# Mutational analysis of a minibinder against a large polyvalent protein-associated domain

The target was a bacterial large polyvalent protein-associated domain-containing protein.

Target sequence: MIPYQTKSKKLSGTSYGEVMRNAFAVYDEVKKKTKRRPYIRSAYFKKDKVFFDYFREHLFQKLPKERVRRLKYFKAACELVKNSKLGPIEKIESFEKKEVLYRFSGLTAEKDLFYIQIKEDRKKRLYFMSCFPETK

Starting minibinder sequence: QKEKLKISKSAVKEMEKIAKGASTFEKFLFEIHIALFERAKSDKERKLIEKTLKSVGKAVKKGFKGASLEEQKKEYLKLLKEKSKVVSDEEYKQ

Predicted complex (target, then binder):
């Protein structure tokens, strides 16, 4: 499976605050276009809305260093959701929850490999869950 | 855990400045988090910050849902100070 090549570089910053503010700017651009509840319409999911309702909560389950490492890919992740028609590299179905977890792969402008995960709930609503680099 | 988060007087002044500048409640919450987080000296303190801010945020969201942005920011800082121990900058360094 060929990863989707984005035009987005990793977010800059050497401190927690710098990276977090740069990621917040990306999120603000998404929110500005949608007014209240942030979403991106996905090319792969035929322009269905992918919401960010769970992203913050999932991210803050990680230690601060891991949050920063993951957030550097957030701009590229958003570009992937919007523009990629390439299929997921993995689907994990939960029979008990009636949910599907999709994993997609992409490359930053620097050619760094990263992944995103999108959840489809029992009502077929889509949620952006996480982004993270190839290494843990 | 019974220990209250300690907040320096200079951090309080910074948070008040953030309140004046933030145009949305989400931006306000975000900048408060950063301001306290970067002052913290340990991971234990950072965890306490996150727990405290989450508790205050839920309280304001529940109790002040229809309030103006300015009222929400003011209540947030009030509750944060009530749930914390405001100390001198010298004591905070200890």
């Amino acid at each position: 499976m060929i990863p989707y090549q984005t035009k987005s570089k990793k977010l800059s910053g050497t401190s927690y605050g710098e990276v977090m503010r740069n990621a917040f700017a990306v999120y603000d651009e998404v929110k500005k276009k949608t007014k209240r509840r942030p979403y991106i319409r996905s090319a792969y999911f035929k322009k269905d809305k992918v919401f960010f309702d769970y992203f913050r909560e999932h991210l803050f389950q990680k230690l601060p260093k891991e949050r920063v490492r993951r957030l550097k890919y957030f701009k590229a992740a958003c570009e992937l959701v919007k523009n990629s028609k390439l299929g997921p590299i993995e689907k994990i179905e939960s029979f008990e929850k009636k949910e599907v977890l999709y994993r997609f792969s992409g490359l930053t402008a620097e050619k760094d490999l990263f992944y995103i995960q999108i959840k489809e709930d029992r009502k077929k609503r889509l949620y952006f869950m996480s982004c993270f680099p190839e290494t843990k | 855990q019974k220990e209250k988060l300690k907040i320096s007087k200079s951090a309080v002044k910074e948070m008040e400045k953030i309140a004046k500048g933030a145009s949305t409640f989400e931006k306000f919450l975000f900048e408060i988090h950063i301001a306290l987080f970067e002052r913290a000296k340990s991971d234990k303190e950072r965890k306490l910050i996150e727990k405290t801010l989450k508790s205050v945020g839920k309280a304001v969201k529940k109790g002040f849902k229809g309030a103006s942005l300015e009222e929400q920011k003011k209540e947030y800082l009030k509750l944060l100070k009530e749930k914390s121990k405001v100390v001198s900058d010298e004591e905070y360094k200890q």

All structures and binding outcomes described here were predicted computationally rather than measured.

## 1. Positions 31 and 37

The first design changed E to Y at position 31 and F to L at position 37, both in binder helix 2, and greatly underperformed the starting sequence in silico. E31 had formed a salt bridge with target R21, and F37 had rested against target Y16 and P64. No reliable complex was predicted, and neither mutation could be singled out. The starting sequence remained the current lead.

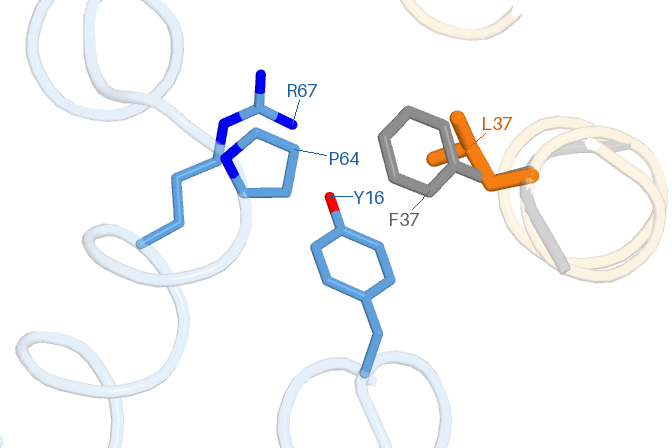
F to L at position 37, overlaid on the starting pose near target Y16, P64 and R67, with the old side chain gray, the new one orange and target residues blue. Only one of the repeated predictions is pictured each time, with dashes for its possible hydrogen bonds; only those that persist from model to model count as bonds in the text.

## 2. Positions 34 and 37

Changing I to Y at position 34 and F to V at position 37 sharply reduced predicted binding. Binder I34 had nestled among target Y16, G17, M20 and R21, where a tyrosine ring may not fit. The binder could not be placed with confidence, however, and the effects of the paired mutations were inseparable.

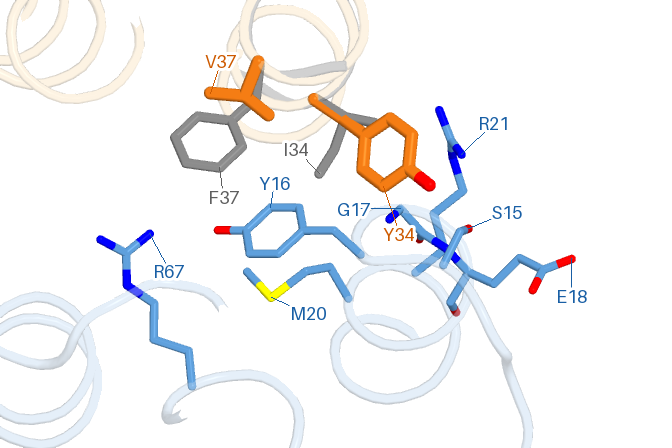
I to Y at position 34 and F to V at position 37, overlaid on the starting pose near target Y16, G17, M20 and R21.

## 3. Position 50

Mutating E to Y at position 50, in helix 3, was computed to be highly unfavorable. The glutamate had paired with target R67, and no dependable binding mode emerged without it. Neutral tyrosine cannot form that salt bridge, which probably explained the loss.

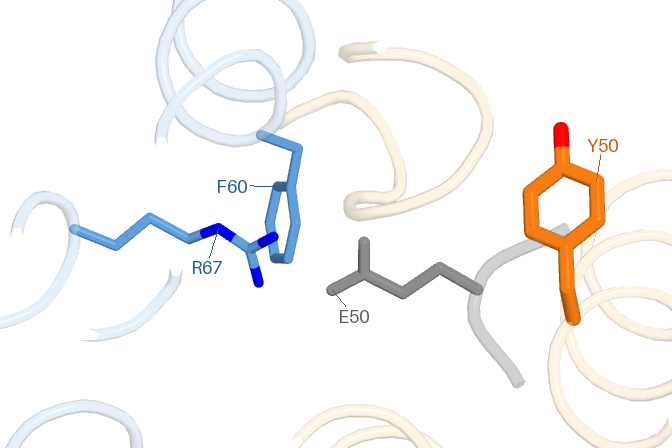
E to Y at position 50, overlaid on the starting pose near target F60 and R67.

## 4. Position 37

A design with F to I at position 37 outperformed the starting sequence in silico and became the current lead. Isoleucine kept the contacts with target Y16 and P64. Elsewhere, binder H33 gained a hydrogen bond to target R67, while binder E38 and R46 met target Y16 and P64, respectively. Binder E26 lost its contacts with target F24 and Y27. The smaller hydrophobic side chain may have let this end of the interface settle closer.

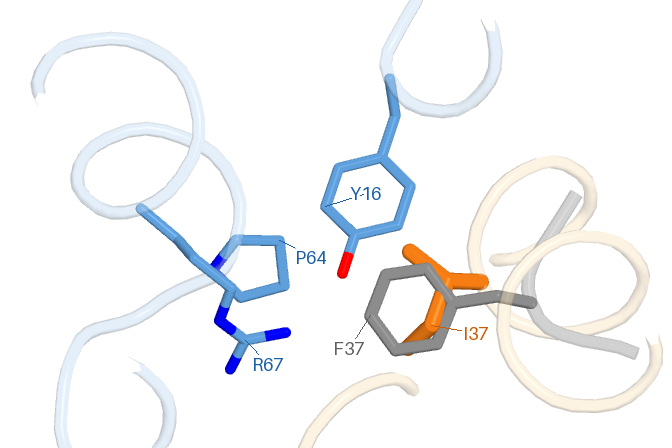
F to I at position 37, with target Y16, P64 and R67.

## 5. Position 46

Predicted binding improved with R to Y at position 46, in helix 3, and the mutation was carried forward. Both side chains lay against target P64, so the contacts alone did not explain the gain. Aromatic rings often stack well on proline, and tyrosine may have offered a better surface than flexible, charged arginine.

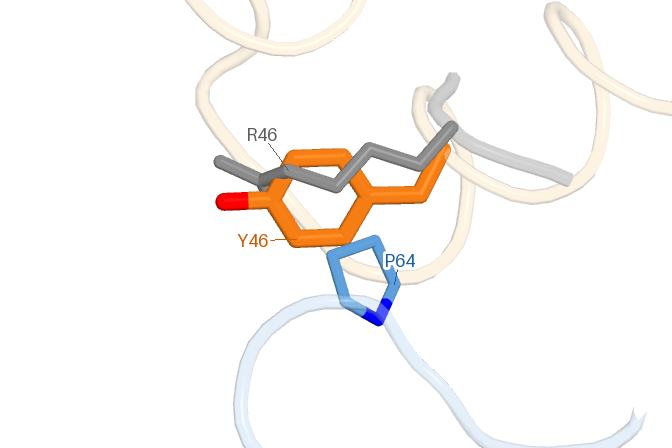
R to Y at position 46, with target P64.

## 6. Position 27

The mutation of K to Y at position 27, in helix 2, was expected to reduce affinity and was not kept. Neither side chain touched the target consistently, leaving the decline unexplained.

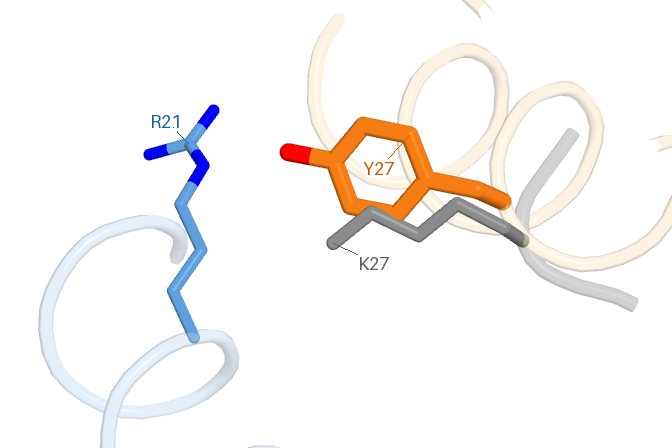
K to Y at position 27, with target R21.

## 7. Position 31

With E to S at position 31, the design underperformed the current lead in silico by a wide margin. Short, neutral serine lost the salt bridge to target R21 and made no persistent contact of its own. Binder E26 and K27 gained contacts with target F24, but these apparently could not make up for the missing charge pair.

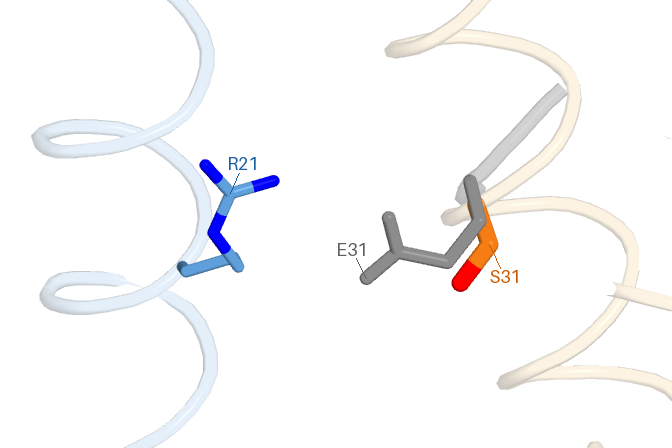
E to S at position 31, with target R21.

## 8. Positions 30 and 33

Together, F to M at position 30 and H to N at position 33 were computed to be favorable, and both helix 2 mutations entered the current lead. M30 retained contact with target R21 and F24 but not M20. N33 kept the hydrogen bond to target Y16, giving up histidine's bond to target R67 and its packing against Y16 and F60.

Meanwhile, binder E26 and K27 reached target F24, and binder E50 reached target F60. Slimmer side chains may have helped these other residues seat, although neither mutation could be credited alone.

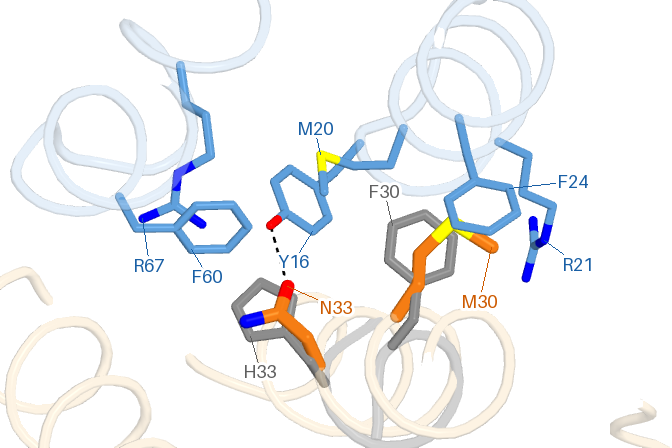
F to M at position 30 and H to N at position 33, with target Y16, M20, R21, F24, F60 and R67.

## 9. Positions 31 and 34

Combining E to R at position 31 with I to M at position 34 severely reduced predicted binding. No credible pose was found. Arginine replaced the salt-bridge partner of target R21 with a like charge, and methionine changed the shape presented to target Y16, G17, M20 and R21. Either could have been responsible.

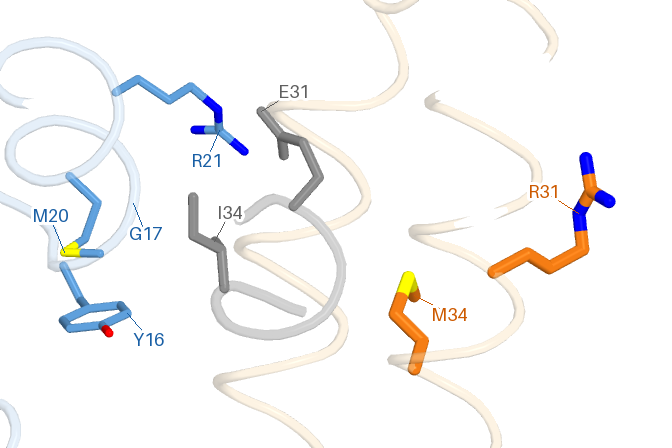
E to R at position 31 and I to M at position 34, overlaid on the lead's pose near target Y16, G17, M20 and R21.

## 10. Positions 26 and 38

A design carrying E to L at position 26 and E to A at position 38 was expected to reduce affinity substantially. In the current lead, E26 lay against target F24 and paired with target K31, while E38 touched target Y16 and hydrogen-bonded to the backbone of G17. The new design had no well-defined pose, perhaps because nonpolar side chains could not supply these polar links from helix 2. Their separate costs were unresolved.

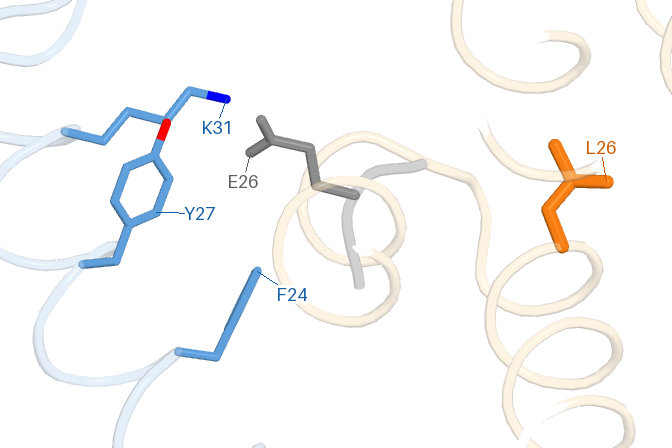
E to L at position 26, overlaid on the lead's pose near target F24, Y27 and K31.

## 11. Positions 31 and 50

Mutating E to Q at position 31 and E to W at position 50 was computed to be strongly unfavorable. The glutamates had formed salt bridges with target R21 and R67, respectively, and the mutant yielded no reliable complex. Loss of either charge was a plausible cause, as was the bulk of tryptophan beside target F60.

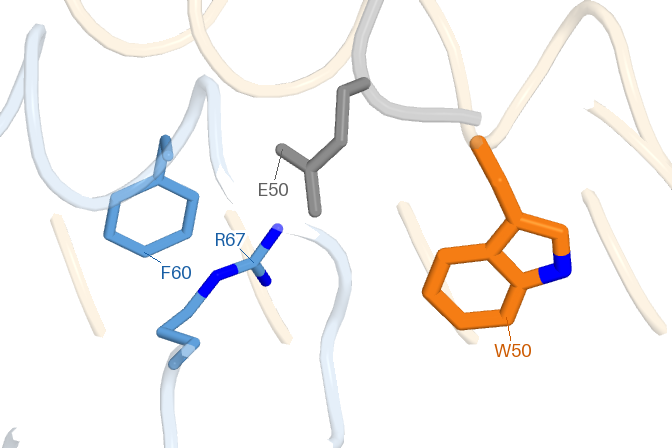
E to W at position 50, overlaid on the lead's pose near target F60 and R67.

## 12. Position 38

Predicted binding was greatly reduced by E to W at position 38. The glutamate had touched target Y16 and accepted a hydrogen bond from the backbone of target G17, and the mutant could not be positioned convincingly. Tryptophan lacks an equivalent acceptor and may also have crowded the start of this target helix.

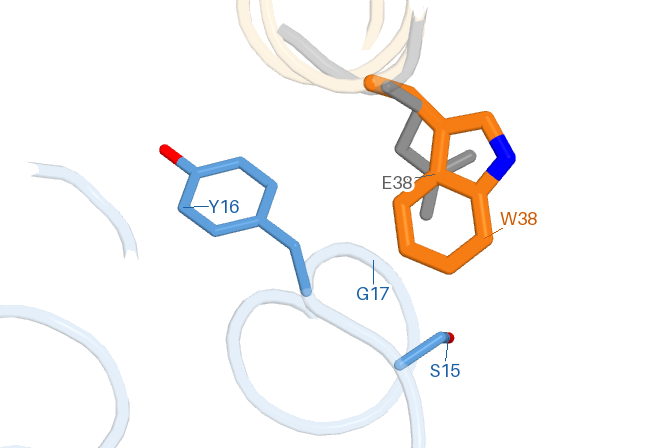
E to W at position 38, overlaid on the lead's pose near target S15, Y16 and G17.

## 13. Positions 30 and 46

The design pairing M to L at position 30 with Y to F at position 46 underperformed the current lead in silico. L30 touched target M20 as well as R21 and F24, and F46 stayed against target P64. No contact was lost that would account for the result, and the added one did not translate into a predicted gain.

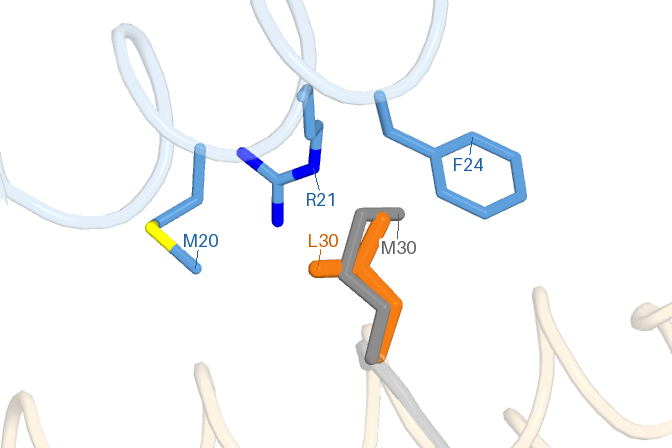
M to L at position 30, with target M20, R21 and F24.

## 14. Position 8

Changing S to P at position 8 left predicted binding essentially unchanged, and the current lead was retained. Neither residue at this site in strand 1 engaged the target steadily, consistent with the neutral result.

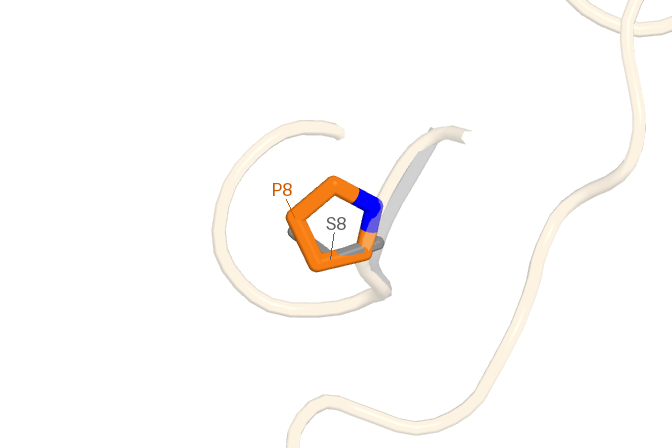
S to P at position 8, with no target residue close enough to show.

## 15. Position 31

A large reduction in affinity was expected from E to H at position 31. Histidine still lay against target R21 but formed no salt bridge. Binder I34 also lost contact with that arginine, and binder E38 with target Y16. As with serine, the result suggested that this position needed a negative charge, and that simply touching the arginine was insufficient.

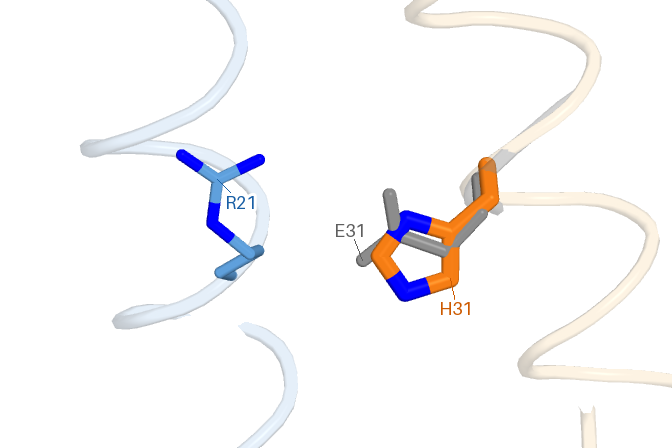
E to H at position 31, with target R21.

## 16. Position 37

The mutation of I to V at position 37 was computed to be about neutral, so isoleucine stayed. Valine preserved the contacts with target Y16 and P64. Both residues are hydrophobic and branch at the beta carbon, and the extra carbon of isoleucine appeared to add little.

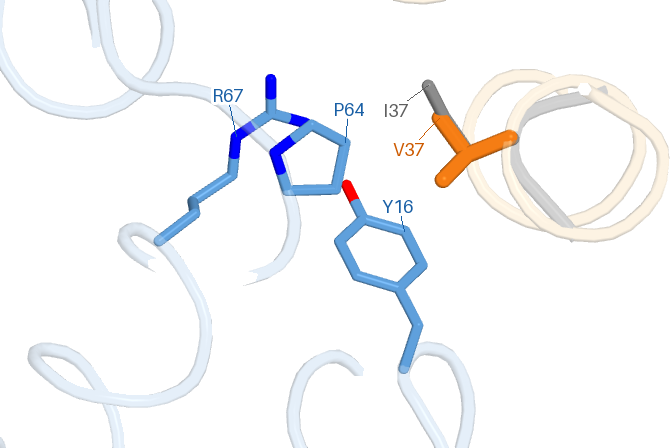
I to V at position 37, with target Y16, P64 and R67.

## 17. Position 34

With I to L at position 34, the design markedly underperformed in silico. Isoleucine had fitted against target Y16, G17, M20 and R21, whereas leucine gave no trustworthy pose. Because these side chains have the same size but branch differently, the site appeared to require a particular shape as well as hydrophobicity.

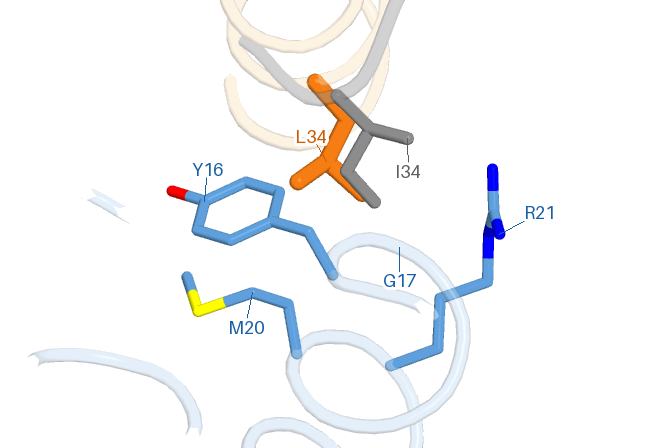
I to L at position 34, with target Y16, G17, M20 and R21.

## 18. Position 50

Mutating E to A at position 50 steeply reduced predicted binding. The glutamate had leaned on target F60 and paired with target R67, and without it the binder's placement was uncertain. Since small alanine and large tyrosine were both poorly tolerated, the missing carboxylate was a likelier cause than size.

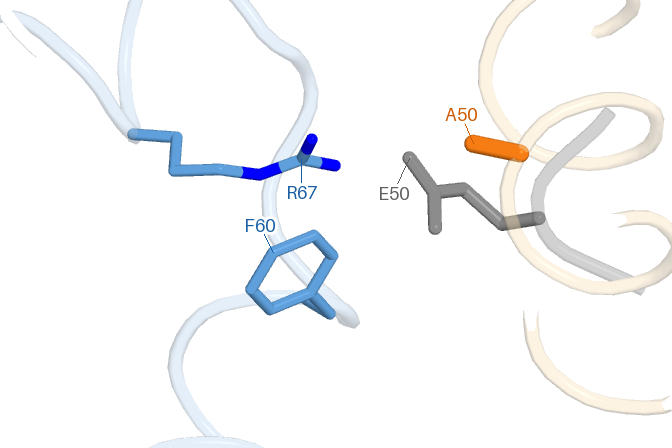
E to A at position 50, overlaid on the lead's pose near target F60 and R67.

## 19. Position 46

Predicted binding was effectively unchanged by Y to F at position 46, and tyrosine was kept. Phenylalanine maintained the contact with target P64, although binder E50 no longer touched target F60. The hydroxyl therefore seemed dispensable, which pointed to leucine at position 30 as the likely liability in design 13.

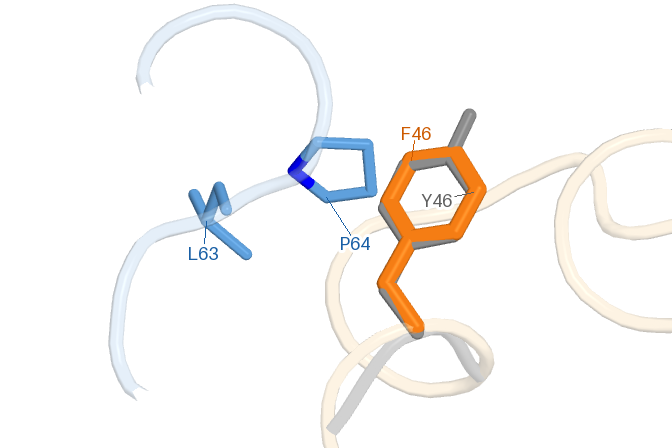
Y to F at position 46, with target L63 and P64.

## The best design and what the target favored

Design 8 was the best overall and far outperformed the starting sequence in silico, with a confidently predicted interface. It carried F to M at position 30, H to N at position 33, F to I at position 37 and R to Y at position 46.

Final sequence: QKEKLKISKSAVKEMEKIAKGASTFEKFLMEINIALIERAKSDKEYKLIEKTLKSVGKAVKKGFKGASLEEQKKEYLKLLKEKSKVVSDEEYKQ

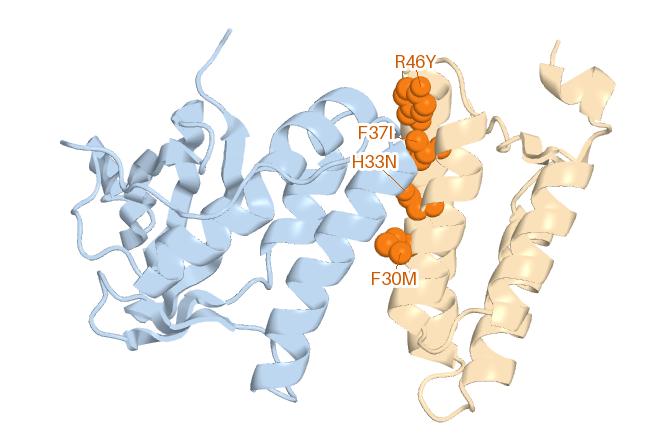
The final complex, with the target pale blue, the binder pale orange and side chains that differ from the start as orange spheres.

The predictions favored a closely fitted hydrophobic face on binder helix 2, supported by acidic residues. Position 34 called for isoleucine against target Y16, G17, M20 and R21, while position 37 accepted isoleucine or valine against target Y16 and P64. Glutamate was preferred at positions 31 and 50, opposite target R21 and R67, and at position 38, beside the backbone of target G17. Binder E26 paired with target K31, but its importance was not tested alone.

Binder M30, against target R21 and F24, and N33, bonded to target Y16, were favored as a pair. On helix 3, tyrosine or phenylalanine at position 46 suited target P64, while the untested binder residues D43 and K47 lay against target L63.

The predictions argued against removing the negative charge at binder position 31 or 50, changing the branching at 34, or placing tryptophan at 38. Tyrosine at 27 and probably leucine at 30 carried smaller computed penalties.